Mutations in a nanobody designed against SdhE

The target is the FAD assembly factor SdhE from Gammaproteobacteria.

Target sequence: MSQDKYDLRKIKWRSRRGMRELDQLCDNYLENYFEKAPDEEKDLYLSLLDMQDPELYALLMHKAPYPNEAIKALVLKMNPHLLED

Starting nanobody, numbered sequentially along the chain: QVQLQESGGGLVQAGGSLRLSCAASGNTYYLIAMGWYRQAPGKERELVASISIVGITAYADSVKGRFTISRDNAKNTVYLQMNSLKPEDTAVYYCAAGTTALRRRAGGRGEGYVYWGQGTQVTVSS

Modelled complex:
Amino acid sequence: MSQDKYDLRKIKWRSRRGMRELDQLCDNYLENYFEKAPDEEKDLYLSLLDMQDPELYALLMHKAPYPNEAIKALVLKMNPHLLED
Amino acid sequence: QVQLQESGGGLVQAGGSLRLSCAASGNTYYLIAMGWYRQAPGKERELVASISIVGITAYADSVKGRFTISRDNAKNTVYLQMNSLKPEDTAVYYCAAGTTALRRRAGGRGEGYVYWGQGTQVTVSS
Repeated sequence: MSQDKYDLRKIKWRSRRGMRELDQLCDNYLENYFEKAPDEEKDLYLSLLDMQDPELYALLMHKAPYPNEAIKALVLKMNPHLLED
Repeated sequence: QVQLQESGGGLVQAGGSLRLSCAASGNTYYLIAMGWYRQAPGKERELVASISIVGITAYADSVKGRFTISRDNAKNTVYLQMNSLKPEDTAVYYCAAGTTALRRRAGGRGEGYVYWGQGTQVTVSS
């Protein structure tokens, strides 16, 4: 009951950006990682959902430097293509 | 818990410059925006400038072209360079850091949280 913070239906709705690239990365993370993630990673993902789409796109496509290691680790889970250098 | 420490305020003549600094410490990993608000006596606290974790900036119209916000990711520190200062810039300047975007008006709402510094006085004499 008091775990509504991680209500997957609500989070899935917030994850729907209407932009193909972002929707695919968010769907991948929600399907494969979110439910198994530690609370700190879940909280970080929820914070990223509060970014505006151009900002989130820049982060998830590595168009800007990573601000810290936790964000870097999450971005690489969401967009594993970045590992294929 | 996030703590914010401001520095760099003071008294300056009109036309002068000041640089404010704000260092964030504690559990900073989920902060997605940092910035500055200001509050003059009898007025509401208003957003002056913000910068997102990817470096995208926004400014109040009244400071655009005169103030520049920048960020040092490694130190979790933001800076506000204030040039061409006017007496109407006189206010207490508050550093803010959010797990959500910083809004034009400071106020409780929504799903994120905003942390606040204690404020630093900027006084611009004519």

All structures and outcomes here come from computational prediction, and none is measured in an assay.

(1) The first candidate changes Tyr29 to Ser in the binder's CDR1. The tyrosine rests against target Glu40 and Ala70, and its backbone hydrogen-bonds to target Asn68. Following this mutation, the binder is predicted to bind more weakly, so the starting design remains the incumbent. The candidate cannot be placed reliably, but serine plausibly offers too little nonpolar surface to replace the ring.

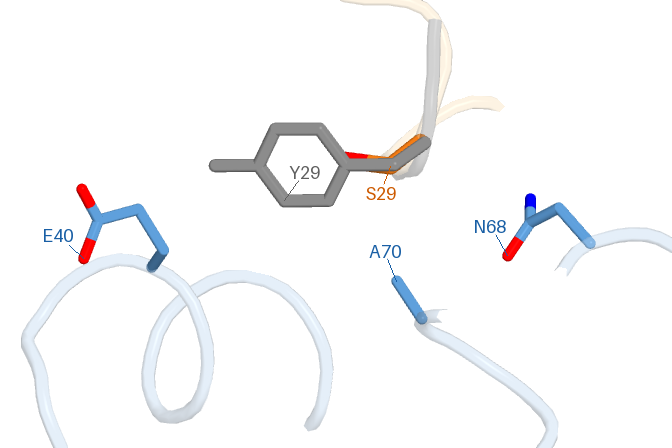
Tyr29 to Ser beside target Glu40, Asn68 and Ala70, with the old side chain gray, the new one orange and target residues blue. These views use one predicted model apiece and draw its polar contacts as dashes; only those that persist from model to model count as bonds in the text.

(2) Ile53 to Val shortens a CDR2 side chain that touches target Met51 and Pro67. The predicted binding is about unchanged, and the incumbent stays. The new contacts are uncertain, although valine's similar branched, hydrophobic character may explain the tolerance.

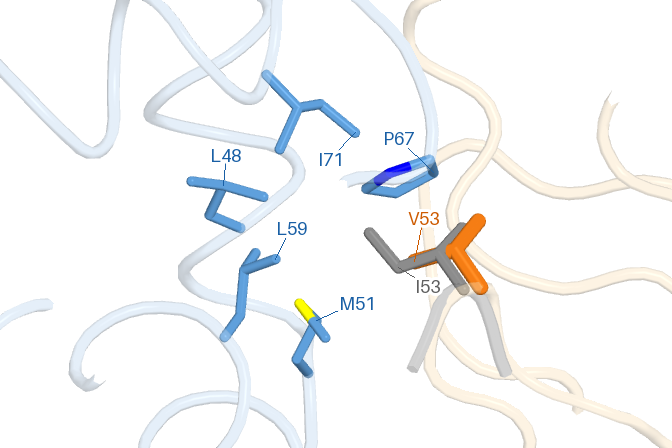
Ile53 to Val, with target Leu48, Met51, Leu59, Pro67 and Ile71.

(3) Gly112 to Arg adds a long, charged side chain in CDR3, where the glycine only grazes target Asp50. According to the prediction, this variant binds worse than the incumbent and is dropped. No dependable pose emerges. Despite the nearby acid, the loop may need glycine's flexibility or small size.

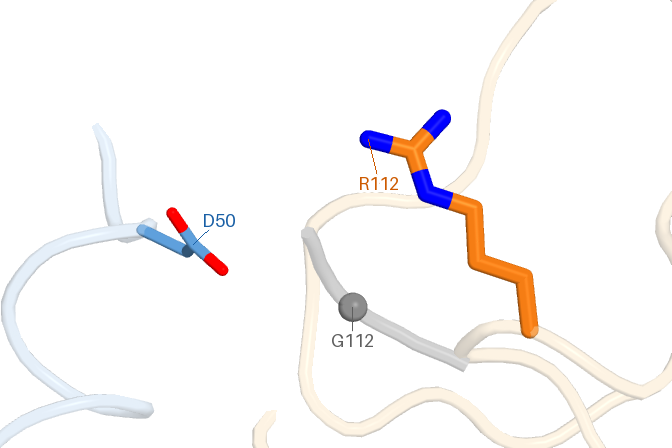
Gly112 to Arg near target Asp50, with the variant overlaid on the earlier design's pose.

(4) Ile56 to Tyr alters a CDR2 residue lying against target Glu55. Judged against the incumbent, the variant's modelled hold is firmer, and it becomes the new incumbent. Tyr56 keeps the Glu55 contact and also reaches target Pro54. Aromatic rings often pack well against proline, and this broader coverage probably accounts for the gain.

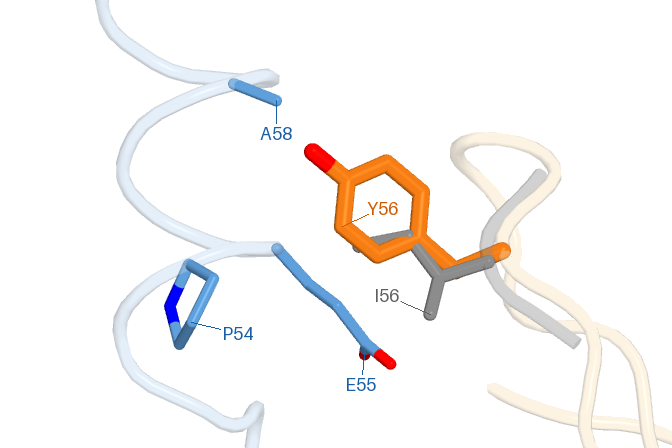
Ile56 to Tyr, with target Pro54, Glu55 and Ala58.

(5) Ile32 to Leu moves the branch point of a CDR1 side chain nestled against target Ser47, Asp50 and Met51. With this mutation, predicted binding is far weaker, and the candidate is discarded. Its placement is unreliable. Since the two residues are isomers, the site appears to be sensitive to shape as well as hydrophobicity.

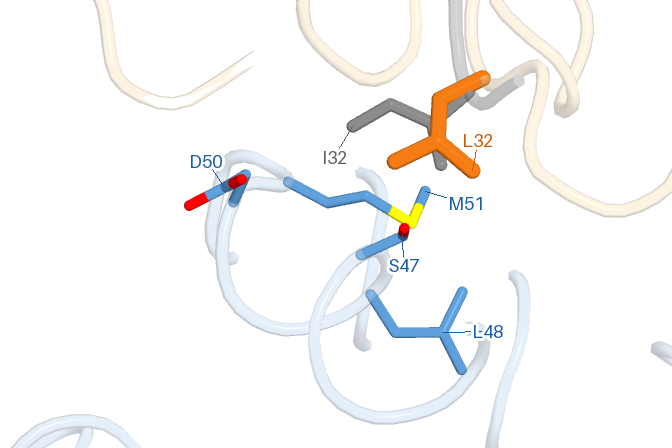
Ile32 to Leu, with target Ser47, Leu48, Asp50 and Met51.

(6) Tyr30 to Leu replaces a CDR1 ring that contacts target Asp43 and Leu44, at a position whose backbone hydrogen-bonds to target Ser47. The computed binding is essentially unchanged, and Tyr30 is retained. Leucine keeps both packing contacts but lacks the backbone bond. Binder Thr100 also loses its hydrogen bond to target Asp50, and binder Glu111 its salt bridge to target Lys10. Neither the ring nor these polar links seem essential in this setting.

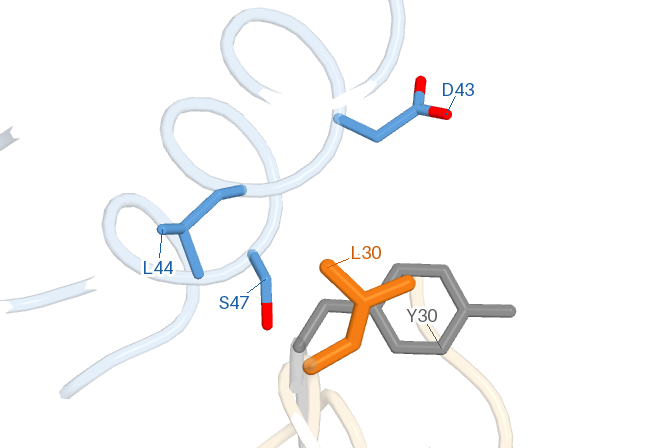
Tyr30 to Leu, with target Asp43, Leu44 and Ser47.

(7) Ala101 to Ile enlarges a CDR3 residue that just brushes target Asp50 and Gln52. The prediction has this variant binding much like the incumbent, which stands. Isoleucine makes equally marginal contact, suggesting that hydrophobic bulk alone gains little beside these polar residues.

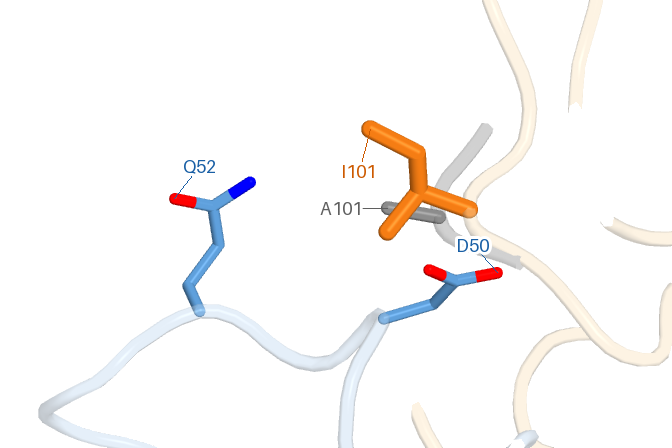
Ala101 to Ile, with target Asp50 and Gln52.

(8) Tyr30 to Asn puts a small amide where the binder's ring meets target Asp43 and Leu44 and its backbone bonds to target Ser47. Compared with the incumbent, the predicted hold is firmer, and Asn30 is carried forward. Asparagine itself touches only Leu44. Elsewhere, the backbone of binder Tyr29 regains its hydrogen bond to target Asn68, and that of binder Thr99 forms one to Ser47. The benefit may therefore come from how the surrounding loops settle.

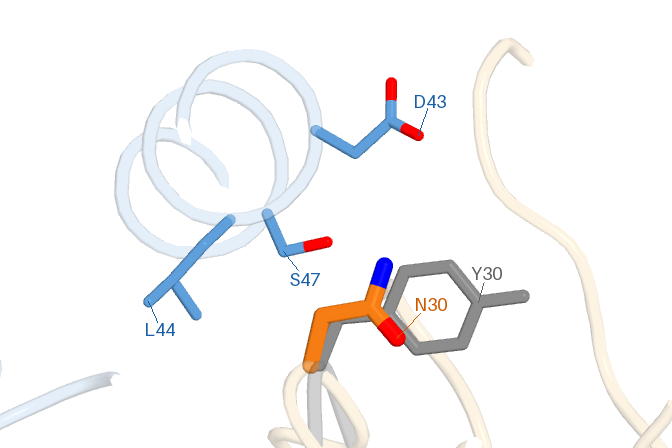
Tyr30 to Asn, with target Asp43, Leu44 and Ser47.

(9) Thr100 to Ser removes a methyl group from a CDR3 residue that both packs against and hydrogen-bonds to target Asp50. After this mutation, the binder is expected to bind far more weakly, and threonine stays. Serine still touches Asp50, without the hydrogen bond. Binder Ile32 loses contact with target Met51, and binder Arg103 comes close to the like-charged target Arg17. The smaller side chain may let the interface shift unfavorably.

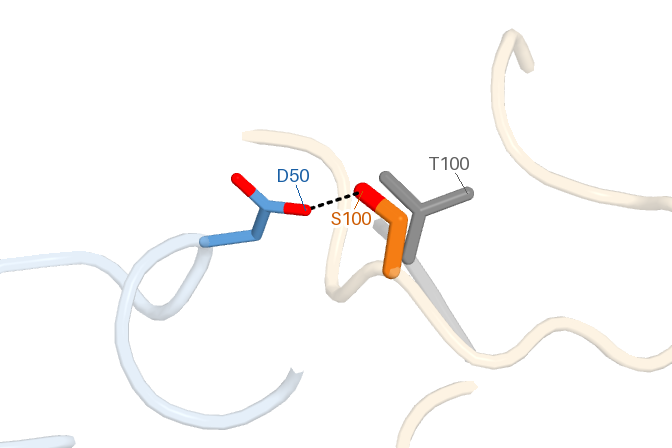
Thr100 to Ser, with target Asp50.

(10) Tyr56 to Leu exchanges the CDR2 ring spanning target Pro54 and Glu55 for an aliphatic group. The computed binding is greatly weakened, so Tyr56 is kept. Leucine touches only Glu55, as isoleucine did, and a new hydrogen bond from binder Asn30 to target Ser47 does not compensate. This supports the inference that reaching Pro54 is what makes tyrosine valuable.

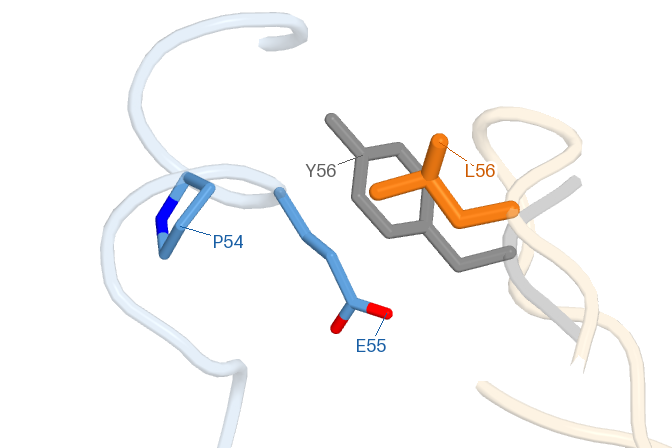
Tyr56 to Leu, with target Pro54 and Glu55.

(11) Val54 to Pro changes a CDR2 residue surrounded by target Met51, Glu55, Leu59 and Ala64. In the prediction, this variant binds far worse than the incumbent and is set aside. Its contacts cannot be established. Proline restricts the backbone and lacks an amide hydrogen, so it may distort the loop that seats valine in this largely hydrophobic patch.

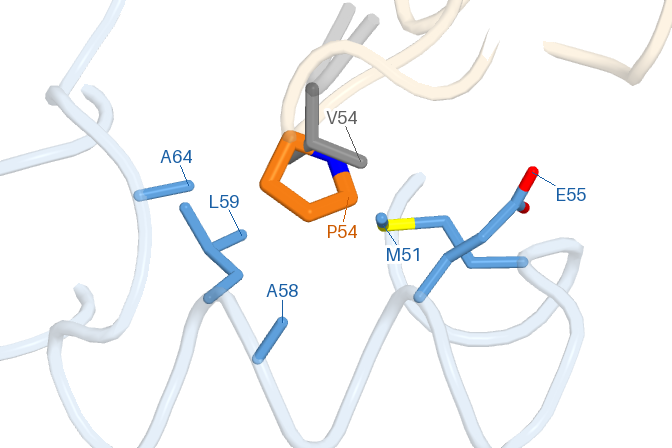
Val54 to Pro, with target Met51, Glu55, Ala58, Leu59 and Ala64.

(12) Asn30 to Ser shortens the CDR1 residue resting on target Leu44. Relative to the incumbent, the modelled hold is looser, and Asn30 remains. Serine hydrogen-bonds to the backbone of Leu44, and its own backbone bonds to target Ser47, but neither it nor binder Tyr29 now packs against Leu44. The lost cover over this hydrophobic residue seems to outweigh the added bonds.

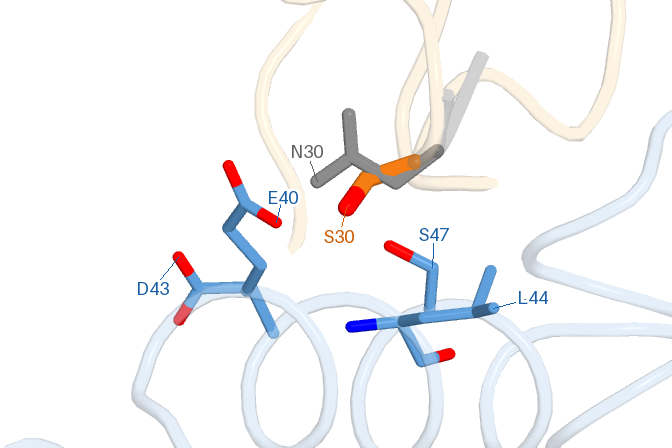
Asn30 to Ser, with target Glu40, Asp43, Leu44 and Ser47.

(13) Tyr29 to Lys introduces a positive charge in CDR1, where the ring now lies against target Glu40 and Leu44 and the backbone bonds to target Asn68. Following the mutation, predicted binding is weaker, and the tyrosine is retained. Lysine keeps the backbone bond, touches Glu40 and target Ala70, and forms a salt bridge with Glu40, while the backbone of binder Asn30 bonds to target Ser47. Position 29 no longer contacts Leu44, and the ion pair is probably a poor substitute for compact nonpolar packing.

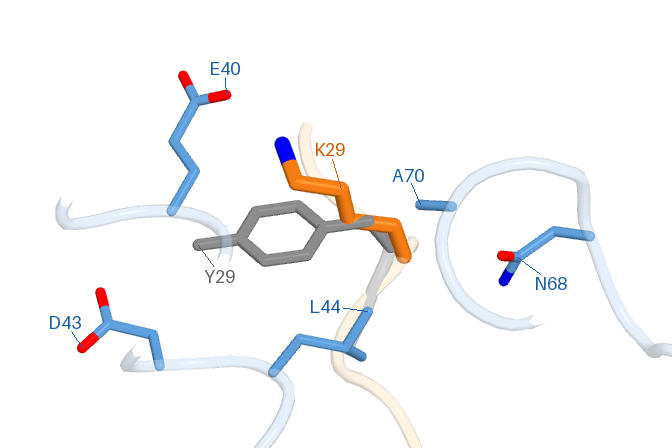
Tyr29 to Lys, with target Glu40, Asp43, Leu44, Asn68 and Ala70.

(14) Val54 to Ser places a hydroxyl at the CDR2 position enclosed by target Met51, Glu55, Leu59 and Ala64. The computed binding is weakened, leaving the incumbent in place. Serine touches and hydrogen-bonds to Glu55 but gives up the other partners. Hydrophobic filling appears to be worth more here than a polar bond.

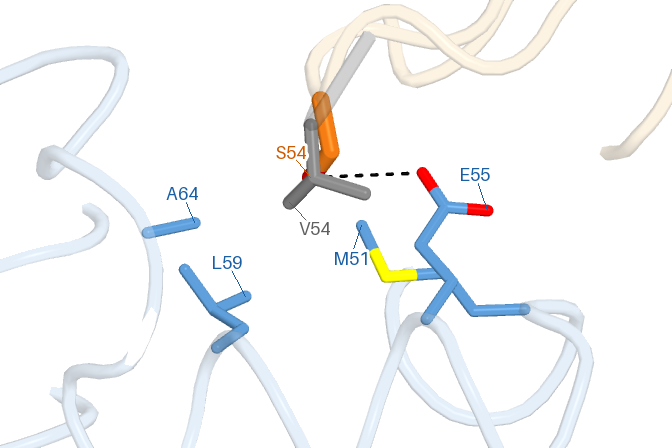
Val54 to Ser, with target Met51, Glu55, Leu59 and Ala64.

(15) Tyr29 to Val substitutes a small, branched group for the CDR1 ring that contacts target Glu40 and Leu44. According to the prediction, the variant binds about as well as the incumbent, which is kept. Valine preserves the backbone bond to target Asn68 and packs against that residue and target Ala70 instead. Taken with serine and lysine, this suggests that the position favors a hydrophobic side chain without requiring a ring or contact with Leu44.

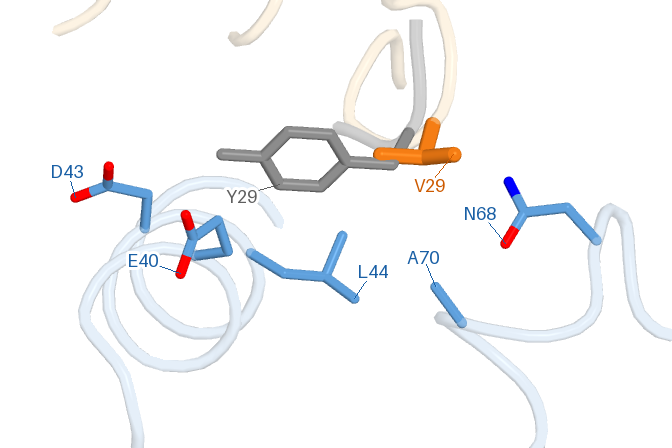
Tyr29 to Val, with target Glu40, Asp43, Leu44, Asn68 and Ala70.

(16) Ile32 to Phe brings an aromatic ring to the CDR1 position facing target Ser47, Asp50 and Met51. Judged against the incumbent, the predicted hold is far looser, and Ile32 stays. The model gives no trustworthy pose. Together with the leucine result, this points to a snug site suited to isoleucine's shape.

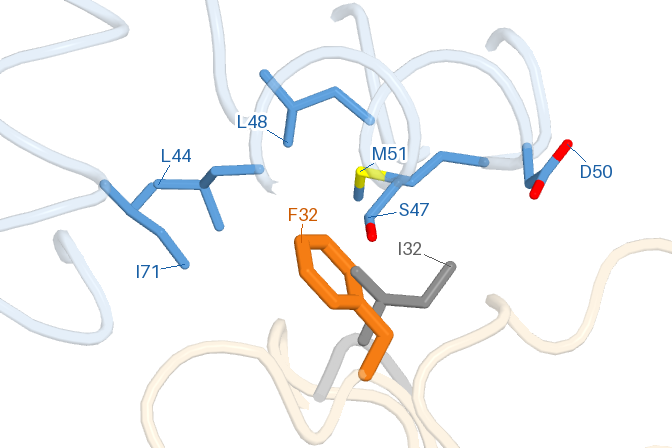
Ile32 to Phe, with target Leu44, Ser47, Leu48, Asp50, Met51 and Ile71.

(17) Thr100 to Gln lengthens the CDR3 side chain that contacts and hydrogen-bonds to target Asp50. With this mutation, the binder is expected to bind about as strongly as before, and Thr100 is retained. Glutamine packs against Asp50 without the hydrogen bond, while the backbone of binder Ala101 gains one to the same residue. Since serine also lacks threonine's bond yet fares much worse, sufficient bulk or the replacement bond may make the difference.

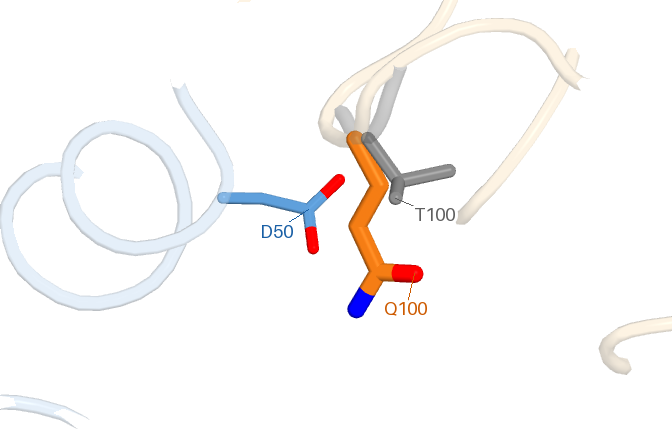
Thr100 to Gln, with target Asp50.

(18) Ala101 to Arg extends a CDR3 residue that makes only glancing contact with target Asp50. The predicted binding is improved, and this candidate becomes the incumbent. Arginine packs against Asp50 and target Gln52, and the backbone of binder Asn30 gains a hydrogen bond to target Ser47. Its reach probably supplies contact that isoleucine could not. The positive charge may also suit Asp50, although no salt bridge is modelled.

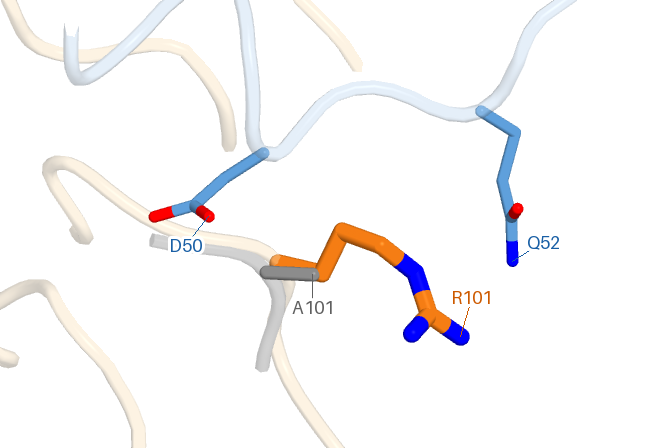
Ala101 to Arg, with target Asp50 and Gln52.

The best design overall carries Tyr30 to Asn, Ile56 to Tyr and Ala101 to Arg. It is predicted to bind far better than the starting nanobody, with moderate confidence in the modelled interface.

Final sequence: QVQLQESGGGLVQAGGSLRLSCAASGNTYNLIAMGWYRQAPGKERELVASISIVGYTAYADSVKGRFTISRDNAKNTVYLQMNSLKPEDTAVYYCAAGTTRLRRRAGGRGEGYVYWGQGTQVTVSS

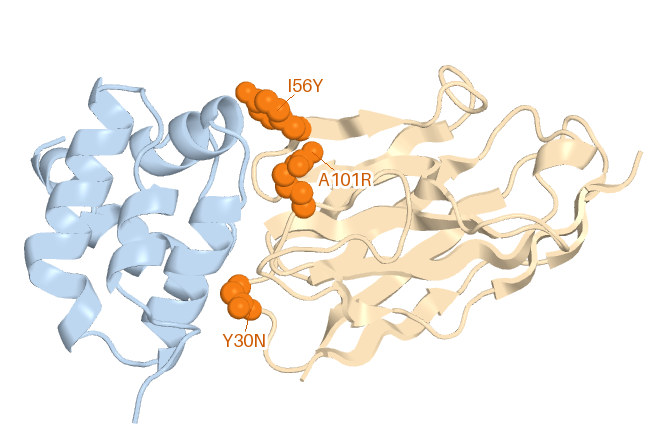
The final complex, with the target pale blue, the binder pale orange and the side chains that differ from the start as orange spheres.

Against SdhE, the predictions favor closely fitted hydrophobic residues around target Met51. Binder Ile32 lies against Ser47, Asp50 and Met51, and binder Val54 fills the patch formed by Met51, Glu55, Leu59 and Ala64. Binder position 53, beside target Met51 and Pro67, accepts isoleucine or valine, while position 56 does best with an aromatic ring reaching target Pro54.

In CDR1, the predictions favor tyrosine or valine at position 29, with a backbone bond to target Asn68, and asparagine at position 30, against target Leu44. In CDR3, target Asp50 is best met by threonine or glutamine at position 100 and by arginine at 101, which also reaches target Gln52. Binder Asn73, Thr99 and Glu111 contact target Pro67, Ser47 and Arg14, respectively, but their preferences are untested.

The predictions disfavor leucine or phenylalanine at binder position 32, proline at 54, leucine at 56, serine at 100 and arginine in place of Gly112. They also argue against small polar or charged replacements that sacrifice packing: serine at 29, 30 or 54 and lysine at 29 all weaken modelled binding, even where a new hydrogen bond or salt bridge forms.